# Reshaping a minibinder against a bacterial glyoxalase-family protein

The surface this binder covers combines a stretch of β-sheet with a short helix and neighbouring loops. It belongs to a bacterial glyoxalase/bleomycin resistance protein/dioxygenase. The binder, 64 residues long, lays one helix across it and adds contacts from its own strands. All structures and binding changes described here come from a computational model that judges predicted interfaces, and none is measured.

Target sequence: MSVTTTTHLNFQGDARAALDYYQSVFGGRIAAITYKDMGTVQNENEADWVVWGEVAGDNGFHVMAYDVPSQLPWDQGSNPFFVSVRGDDTDEIGALWQKLAEGSTVVRPLEPSQWAPLYGMLTDRFGVTWVLDVAAPYNG

Starting binder: DEEYVRRIARDIANHLLWLLSLLYGDGNWEADVKIFKEDDSYYIVFRFKNGDKEFDPVFRVREQ

In silico complex, binder last:
Amino acid sequence: MSVTTTTHLNFQGDARAALDYYQSVFGGRIAAITYKDMGTVQNENEADWVVWGEVAGDNGFHVMAYDVPSQLPWDQGSNPFFVSVRGDDTDEIGALWQKLAEGSTVVRPLEPSQWAPLYGMLTDRFGVTWVLDVAAPYNG
Amino acid sequence: DEEYVRRIARDIANHLLWLLSLLYGDGNWEADVKIFKEDDSYYIVFRFKNGDKEFDPVFRVREQ
């Protein structure tokens, strides 16, 4: 049994929109439960916020997310982490990049580098910074 | 798809146990989770309880 890693992205009101966006880019199954669904609404303007959600795809893409309620501290920060999406197919990564780049700020354009057939970095409209790349089999 | 439903039920329960303890500032929340399938859906039946407080949501997962 190996371990796996799954990112839990935390927002404050944007989690559903972010999950919808990631599903539109990466595909897969979306699940989202609101504070209203769970019966734990503390503030009416937060009733439709996501208490737990995820996107899980057949291609291996998987993120969880929730909206931190106003009673708890939340600070997205500057450059606290990147989420890396690595594939082995340049056409697939290129297509994902095109979708993800809509409405995003490109930090490094998706292009060949010395250690990767493709590498790119962008910050999406929800403040999450993504690295997309294709793993090289080897570079002599 | 029963593996998916069991996984998200566990993830939801663990996350909610943590979050409820913070929101209500009170120690020992407990969760009971039951899953059953009817027709084209799984149903996750939760019970979150701490003393007098109780939340009993049901989450439907349509099979794909």

Each mutant is made from, and compared with, the reference: the best design so far.

## 1. Asp11 to Tyr

Binder Asp11, in the helix, packs against target Trp52 and lies near the like-charged target Glu54. Bearing the Tyr substitution, the binder is predicted to bind far less strongly. The model finds no reliable placement for the complex, so there are no new contacts to interpret. The ring may be too bulky for this site. The starting design remains the reference.

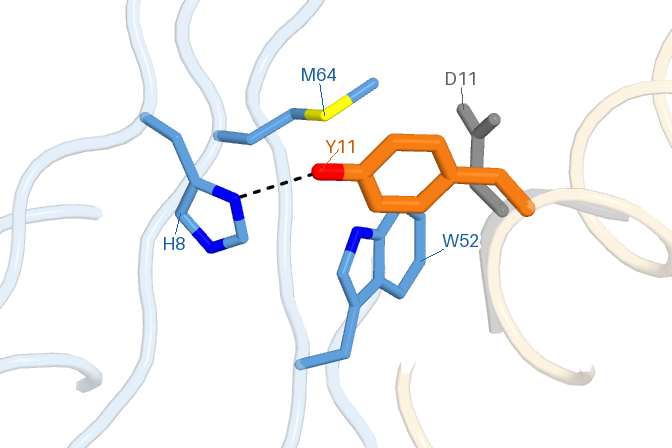
Asp11 to Tyr near target His8, Trp52 and Met64, with the old side chain gray, the new one orange and target residues blue. Each close-up shows one of several predicted models, with close polar atoms joined by dashes; the text goes by what most predictions agree on, which may be fewer bonds.

## 2. Leu16 to Met and Trp18 to Met

In the binder helix, Leu16 rests on target Met38 and Val51, and Trp18 on target Tyr66. With both substitutions applied, predicted binding is enhanced. Met16 keeps both partners, while Met18 makes no lasting contact. Flexible methionine may fit the nonpolar patch more comfortably than branched leucine, though either substitution could be responsible. This mutant becomes the reference.

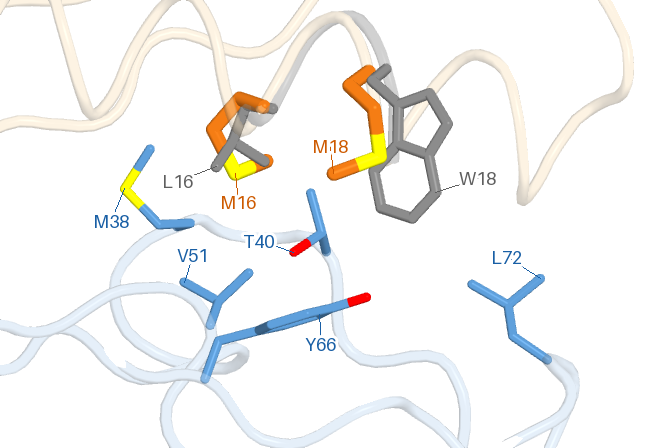
Leu16 to Met and Trp18 to Met, with target Met38, Thr40, Val51, Tyr66 and Leu72.

## 3. Arg7 to Ser, Asp11 to Glu and Phe46 to Ile

Binder Arg7 forms a salt bridge with target Glu54, Asp11 lies on target Trp52, and Phe46, in the second strand, meets target Met38. Given these substitutions, modelled binding drops. Glu11 reaches target Met64 as well as Trp52, but Ser7 and Ile46 lose touch with the target. Losing the salt bridge and the aromatic packing plausibly outweighs that gain. The reference stands.

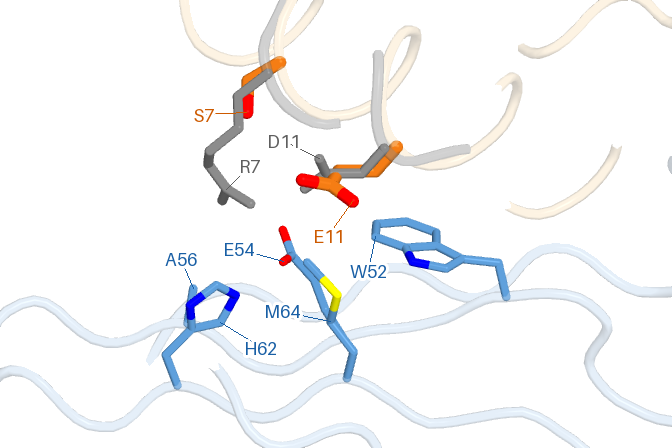
Arg7 to Ser and Asp11 to Glu, with target Trp52, Glu54 and Met64.

## 4. Met16 to Trp and Gln64 to Tyr

Binder Met16 contacts target Met38 and Val51, and the terminal Gln64 leans on target Arg29. In this mutant, interaction with the target is expected to be disfavoured. Trp16 adds target Tyr35 and Thr40, yet binder Leu19 leaves target Pro69, and Tyr64 finds no stable partner. The large indole may shift the helix, so that wider contact gives a poorer fit. Neither substitution is kept.

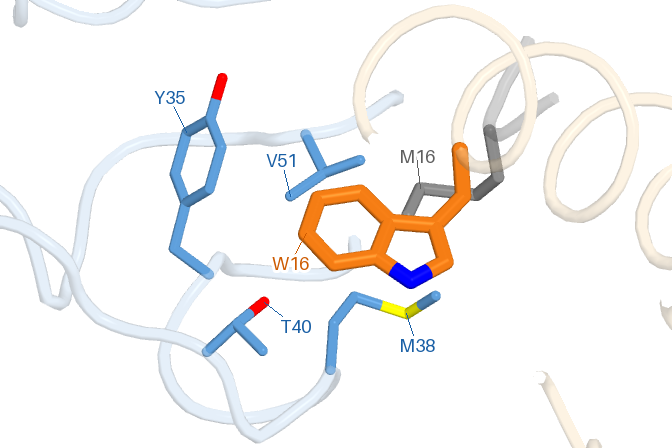
Met16 to Trp among target Tyr35, Met38, Thr40 and Val51.

## 5. Asp11 to Leu and Leu19 to Val

Binder Asp11 sits on target Trp52, and Leu19, two helical turns along, packs against target Tyr35 and Pro69. The pair is predicted to bind more loosely than the reference. Leu11 retains Trp52 and removes the like-charge pairing with target Glu54, but Val19 trades both its partners for target Val51. Valine's shorter reach may be the cost, although Leu11 could contribute. Both are discarded.

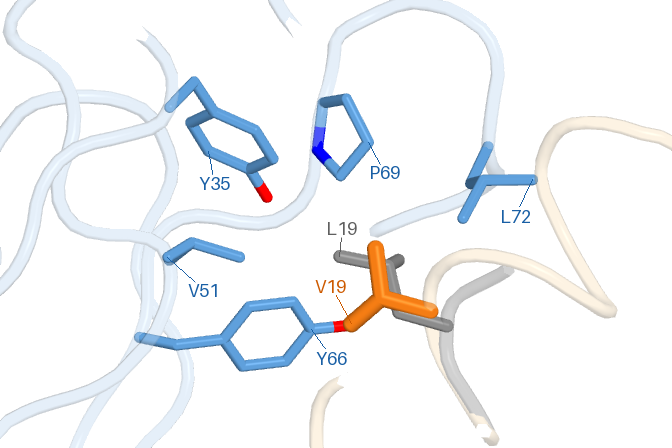
Leu19 to Val, with target Tyr35, Val51, Tyr66 and Pro69.

## 6. Phe55 to Val and Arg62 to Pro

In the binder's third strand, Phe55 touches target Thr40, and Arg62 makes a backbone hydrogen bond to target Arg29. Bearing these substitutions, the binder is computed to bind more strongly. Val55 contacts target Gly39 and Thr40, while Pro62 preserves the hydrogen bond and adds target Ala31. Proline may stiffen the strand's end, and it removes a positive charge near Arg29, but its share cannot be separated from valine's. Both enter the reference.

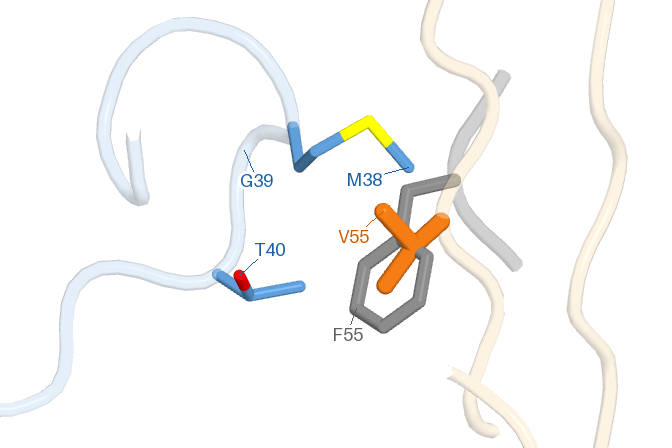
Phe55 to Val beside target Met38, Gly39 and Thr40.

## 7. Pro57 to Ser

Binder Pro57, also in the third strand, lies against target Met38. With serine in its place, binding is predicted to be enhanced. Ser57 still touches Met38, and binder Leu19 regains target Tyr66, but several other contacts lapse, so packing does not readily explain the gain. Restoring a backbone NH may let the strand settle better. Ser57 is carried forward.

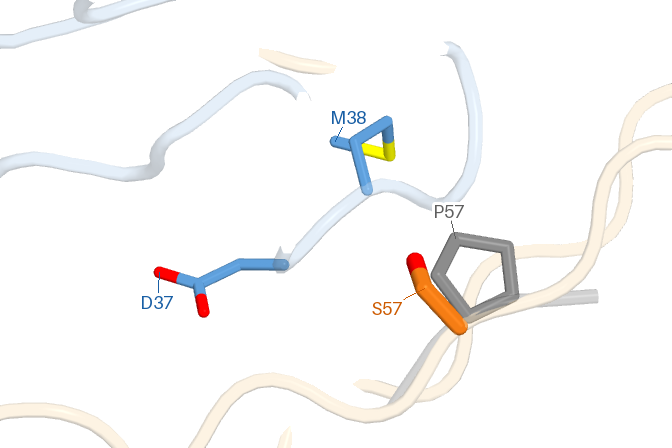
Pro57 to Ser beside target Asp37 and Met38.

## 8. Gly25 to Asn and Gln64 to Asn

Binder Gly25 lies in a loop without lasting target contact, while Gln64 touches target Arg29. Given these substitutions, predicted binding stays about level. Asn25 remains free of the target and Asn64 still reaches Arg29, so the interface is little altered. The reference is retained.

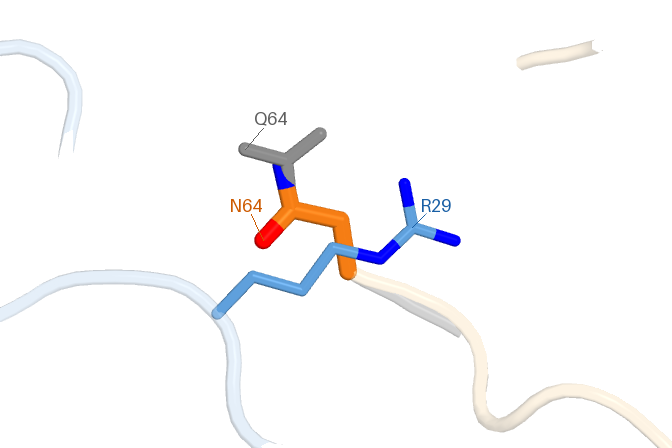
Gln64 to Asn beside target Arg29.

## 9. Glu38 to Arg

Binder Glu38, in the first strand, has no regular partner on the target. Under this charge reversal, the modelled interaction is essentially unaffected. Arg38 finds no partner either, and is probably too remote for its charge to matter. The reference keeps Glu38.

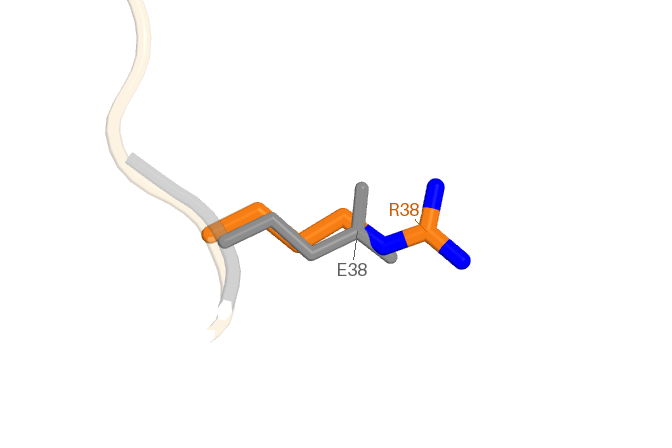
Glu38 to Arg, with no target residue close enough to be drawn.

## 10. Gln64 to Asn

Binder Gln64, which rests on target Arg29, is now shortened on its own. The mutant is predicted to be practically indistinguishable from the reference. Asn64 makes the same contact, suggesting that side-chain length matters little at the terminus. Gln64 stays.

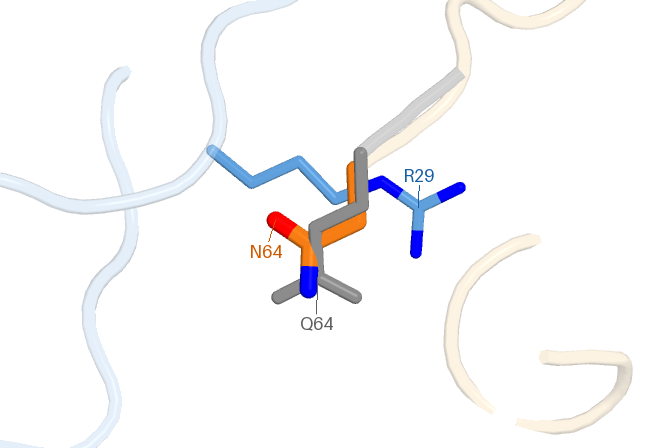
Gln64 to Asn as a single substitution, next to target Arg29.

## 11. Ile35 to Val, Ser57 to Gly and Phe59 to Ile

Binder Ile35 stands clear of the target, Ser57 touches target Met38, and Phe59 packs on target Ile33. Bearing all three substitutions, the binder has roughly unchanged predicted strength. Val35 stays clear, Gly57 only grazes target Asp37 and Met38, and Ile59 contacts both Ile33 and Met38. Binder Ile12 and Phe48 also gain Met38, while Tyr4 loses its hydrogen bond to target Glu54. Gains and losses may cancel, and the reference stands.

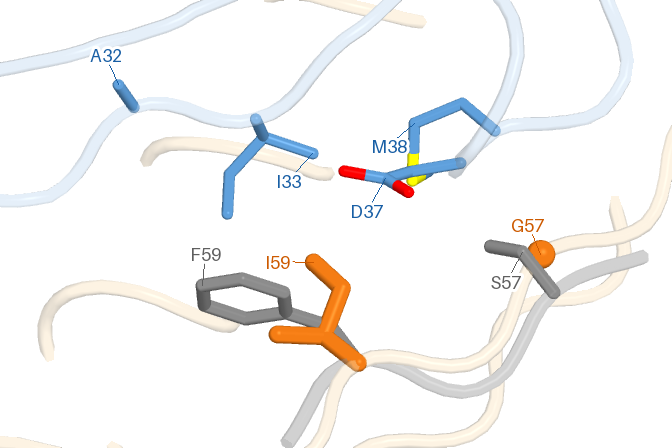
Ser57 to Gly and Phe59 to Ile, with target Ile33, Asp37 and Met38.

## 12. Arg7 to Phe and Phe46 to Leu

Binder Arg7 pairs with target Glu54, and Phe46 packs against target Met38. With these substitutions applied, predicted binding is greatly reduced. Leu46 keeps Met38, but Phe7 has no lasting contact, and binder Pro62 loses target Arg29 and Ala31. As in mutant 3, the missing salt bridge is a likely cause, though both mutants also alter Phe46. Neither substitution is adopted.

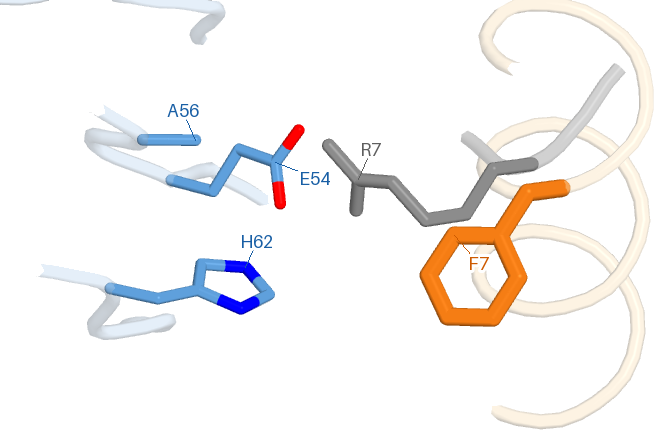
Arg7 to Phe near target Glu54, Ala56 and His62.

## 13. Ile8 to Leu and Leu19 to Val

Binder Ile8 rests on target Trp52, while Leu19 spans target Tyr35, Tyr66 and Pro69. Given this pair, computed binding drops. Leu8 keeps Trp52 and adds target Glu54, but Val19 merely brushes target Val51 and Tyr66. Binder Tyr4 and Pro62 also lose their hydrogen bonds to the target. Together with mutant 5, this suggests that valine is too short to fill the site. The reference is unchanged.

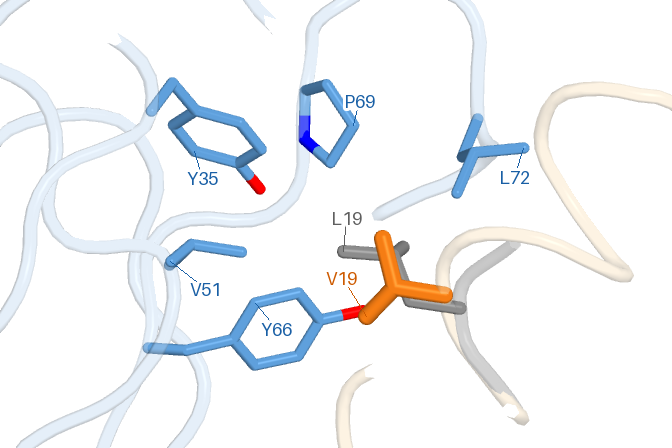
Leu19 to Val among target Tyr35, Val51, Tyr66, Pro69 and Leu72.

## 14. Asp1 to Ser and Asn50 to Ser

Binder Asp1 only skims target Arg29, and Asn50, in the second strand, has no stable contact. In this mutant, interaction with the target is expected to be about the same. Ser1 likewise skims Arg29 and Ser50 stays out of contact, consistent with both being peripheral. The reference is retained.

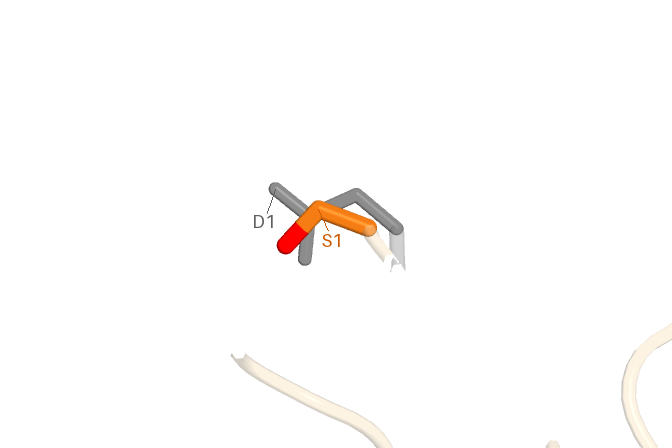
Asp1 to Ser, with no target residue near enough to be shown.

## 15. Leu19 to Asn and Leu23 to Ala

Binder Leu19 contacts target Tyr35, Tyr66 and Pro69, and Leu23, one turn later, contacts target Gln42 and Leu72. The mutant is predicted to bind far more loosely than the reference. Polar Asn19 makes only glancing contacts, Ala23 makes no lasting ones, and binder His15 loses target His8. Removing both leucines probably strips this end of the helix of its hydrophobic hold. Both substitutions are dropped.

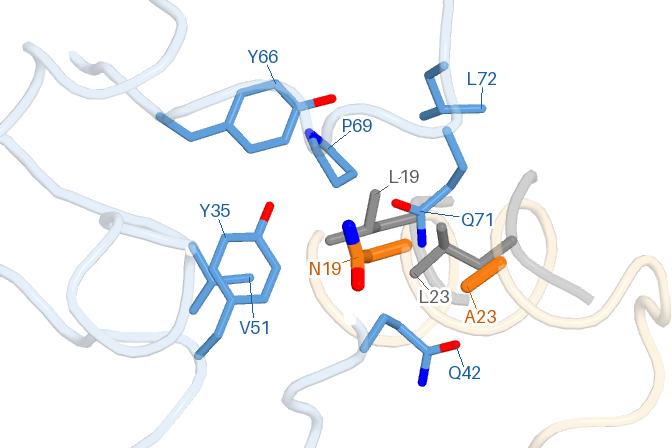
Leu19 to Asn and Leu23 to Ala, with target Tyr35, Gln42, Tyr66, Pro69 and Leu72.

## 16. Tyr4 to Lys and Phe46 to Tyr

Binder Tyr4 packs on target Arg29 and hydrogen-bonds to target Glu54, while Phe46 meets target Met38. Bearing these substitutions, the binder is modelled as binding much less strongly. Tyr46 retains Met38, but Lys4 gives up both interactions and sets a positive charge beside Arg29. Lost ring packing and repulsion are plausible causes, though the new hydroxyl at position 46 may also cost something. The reference stands.

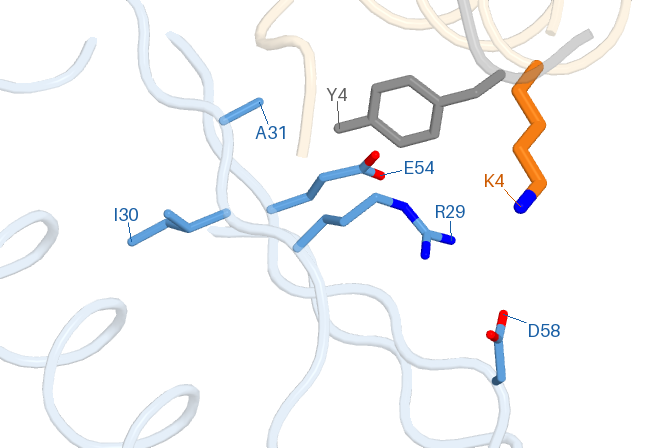
Tyr4 to Lys near target Arg29, Glu54 and Asp58.

## 17. Leu22 to Ile and Gln64 to Tyr

Binder Leu22 lies against target Leu72, and Gln64 against target Arg29. With both substitutions applied, predicted binding is roughly maintained. Ile22 keeps Leu72, and Tyr64 contacts target Gly28 and Arg29. The apparent tolerance of Tyr64 points to Trp16 as the likelier liability in mutant 4. Neither substitution is carried forward.

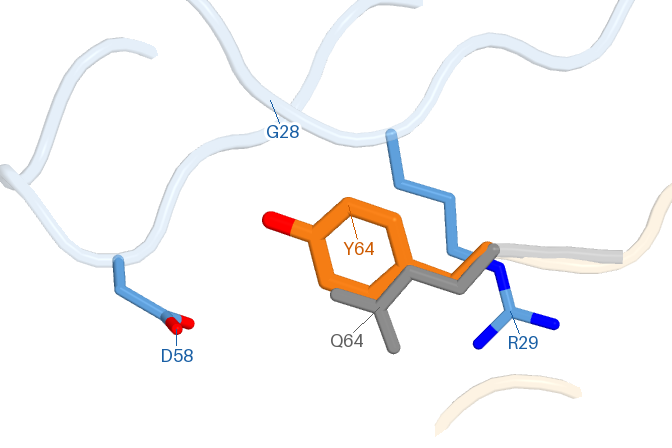
Gln64 to Tyr beside target Gly28, Arg29 and Asp58.

## 18. Glu30 to Thr, Asn50 to Ser and Phe59 to Ile

Binder Glu30 and Asn50 lack steady target contacts, while Phe59 rests on target Ile33. Given these substitutions, predicted binding rises. Thr30 and Ser50 remain out of contact, but Ile59 reaches target Ile33, Asp37 and Met38, and binder Ile12 and Phe48 gain Met38. Binder Tyr4 loses its hydrogen bond to target Glu54. Closer packing around Met38 may explain the gain, yet Ile59 brought no net benefit alongside Gly57 and Val35, so the credit is uncertain. All three enter the reference.

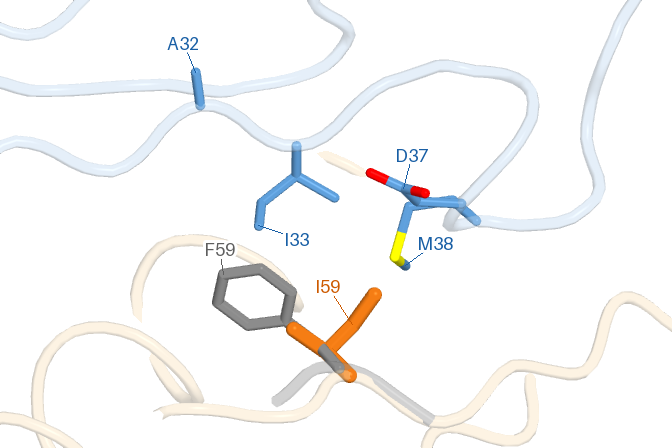
Phe59 to Ile, with target Ala32, Ile33, Asp37 and Met38.

## 19. Tyr4 to Glu and Leu19 to Phe

Binder Tyr4 packs on target Arg29, and Leu19 on target Tyr35 and Pro69. Under these substitutions, the predicted interaction is strongly disfavoured. Glu4 forms a salt bridge with Arg29, but binder Asp1 loses its own, and Glu4 lies near the like-charged target Glu54. Phe19 adds target Val51, Tyr66 and Leu72, while binder Leu23 loses Leu72. Either charge may sit poorly at position 4, and phenylalanine may crowd its neighbours. The reference is kept.

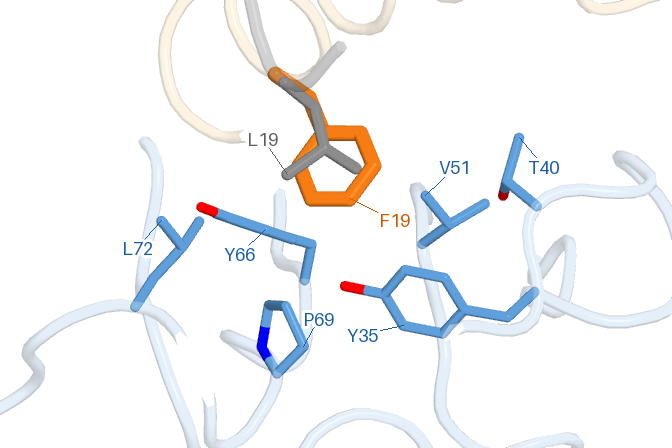
Leu19 to Phe among target Tyr35, Val51, Tyr66, Pro69 and Leu72.

## The resulting design

The best design is mutant 18, which carries Met16, Met18, Thr30, Ser50, Val55, Ser57, Ile59 and Pro62. Its interface is modelled with confidence, and it is predicted to bind far better than the starting design.

Final binder: DEEYVRRIARDIANHMLMLLSLLYGDGNWTADVKIFKEDDSYYIVFRFKSGDKEVDSVIRVPEQ

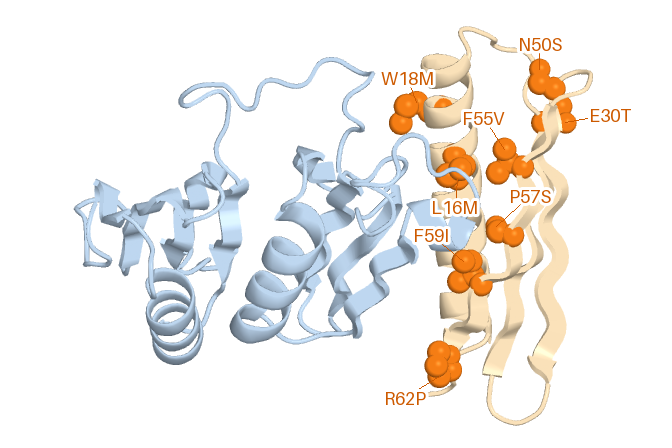
The final complex, with the target pale blue, the binder pale orange and side chains that differ from the start as orange spheres.

## What the target wants from a binder

The predictions favour a helix with closely fitted side chains. Binder Ile8, Asp11, Ile12 and His15 gather around target Trp52, with His15 also hydrogen-bonding to the backbone of target Val51. Binder Leu19, Leu22 and Leu23 supply medium-sized aliphatic groups to the patch around target Tyr35, Pro69 and Leu72. Target Met38 is enclosed by binder Ile12, Met16, Phe46, Phe48, Ser57 and Ile59, a mostly nonpolar cluster in which serine is preferred to proline at position 57.

At the charged edge, the predictions favour binder Arg7 opposite target Glu54, and an uncharged ring, Tyr4, against target Arg29. Binder Pro62 holds Arg29 through its backbone, while positions 1, 38 and 64 appear tolerant.

The clearest thing to avoid is tyrosine at binder position 11. Other warnings are less certain because they come from combined substitutions: any of the other replacements tried for Asp11, tryptophan at 16, a charge at 4, loss of Arg7 or Phe46, alanine at 23, and a smaller, polar or aromatic residue at 19. In these models, a side chain that touches more of the target does not necessarily fit it better.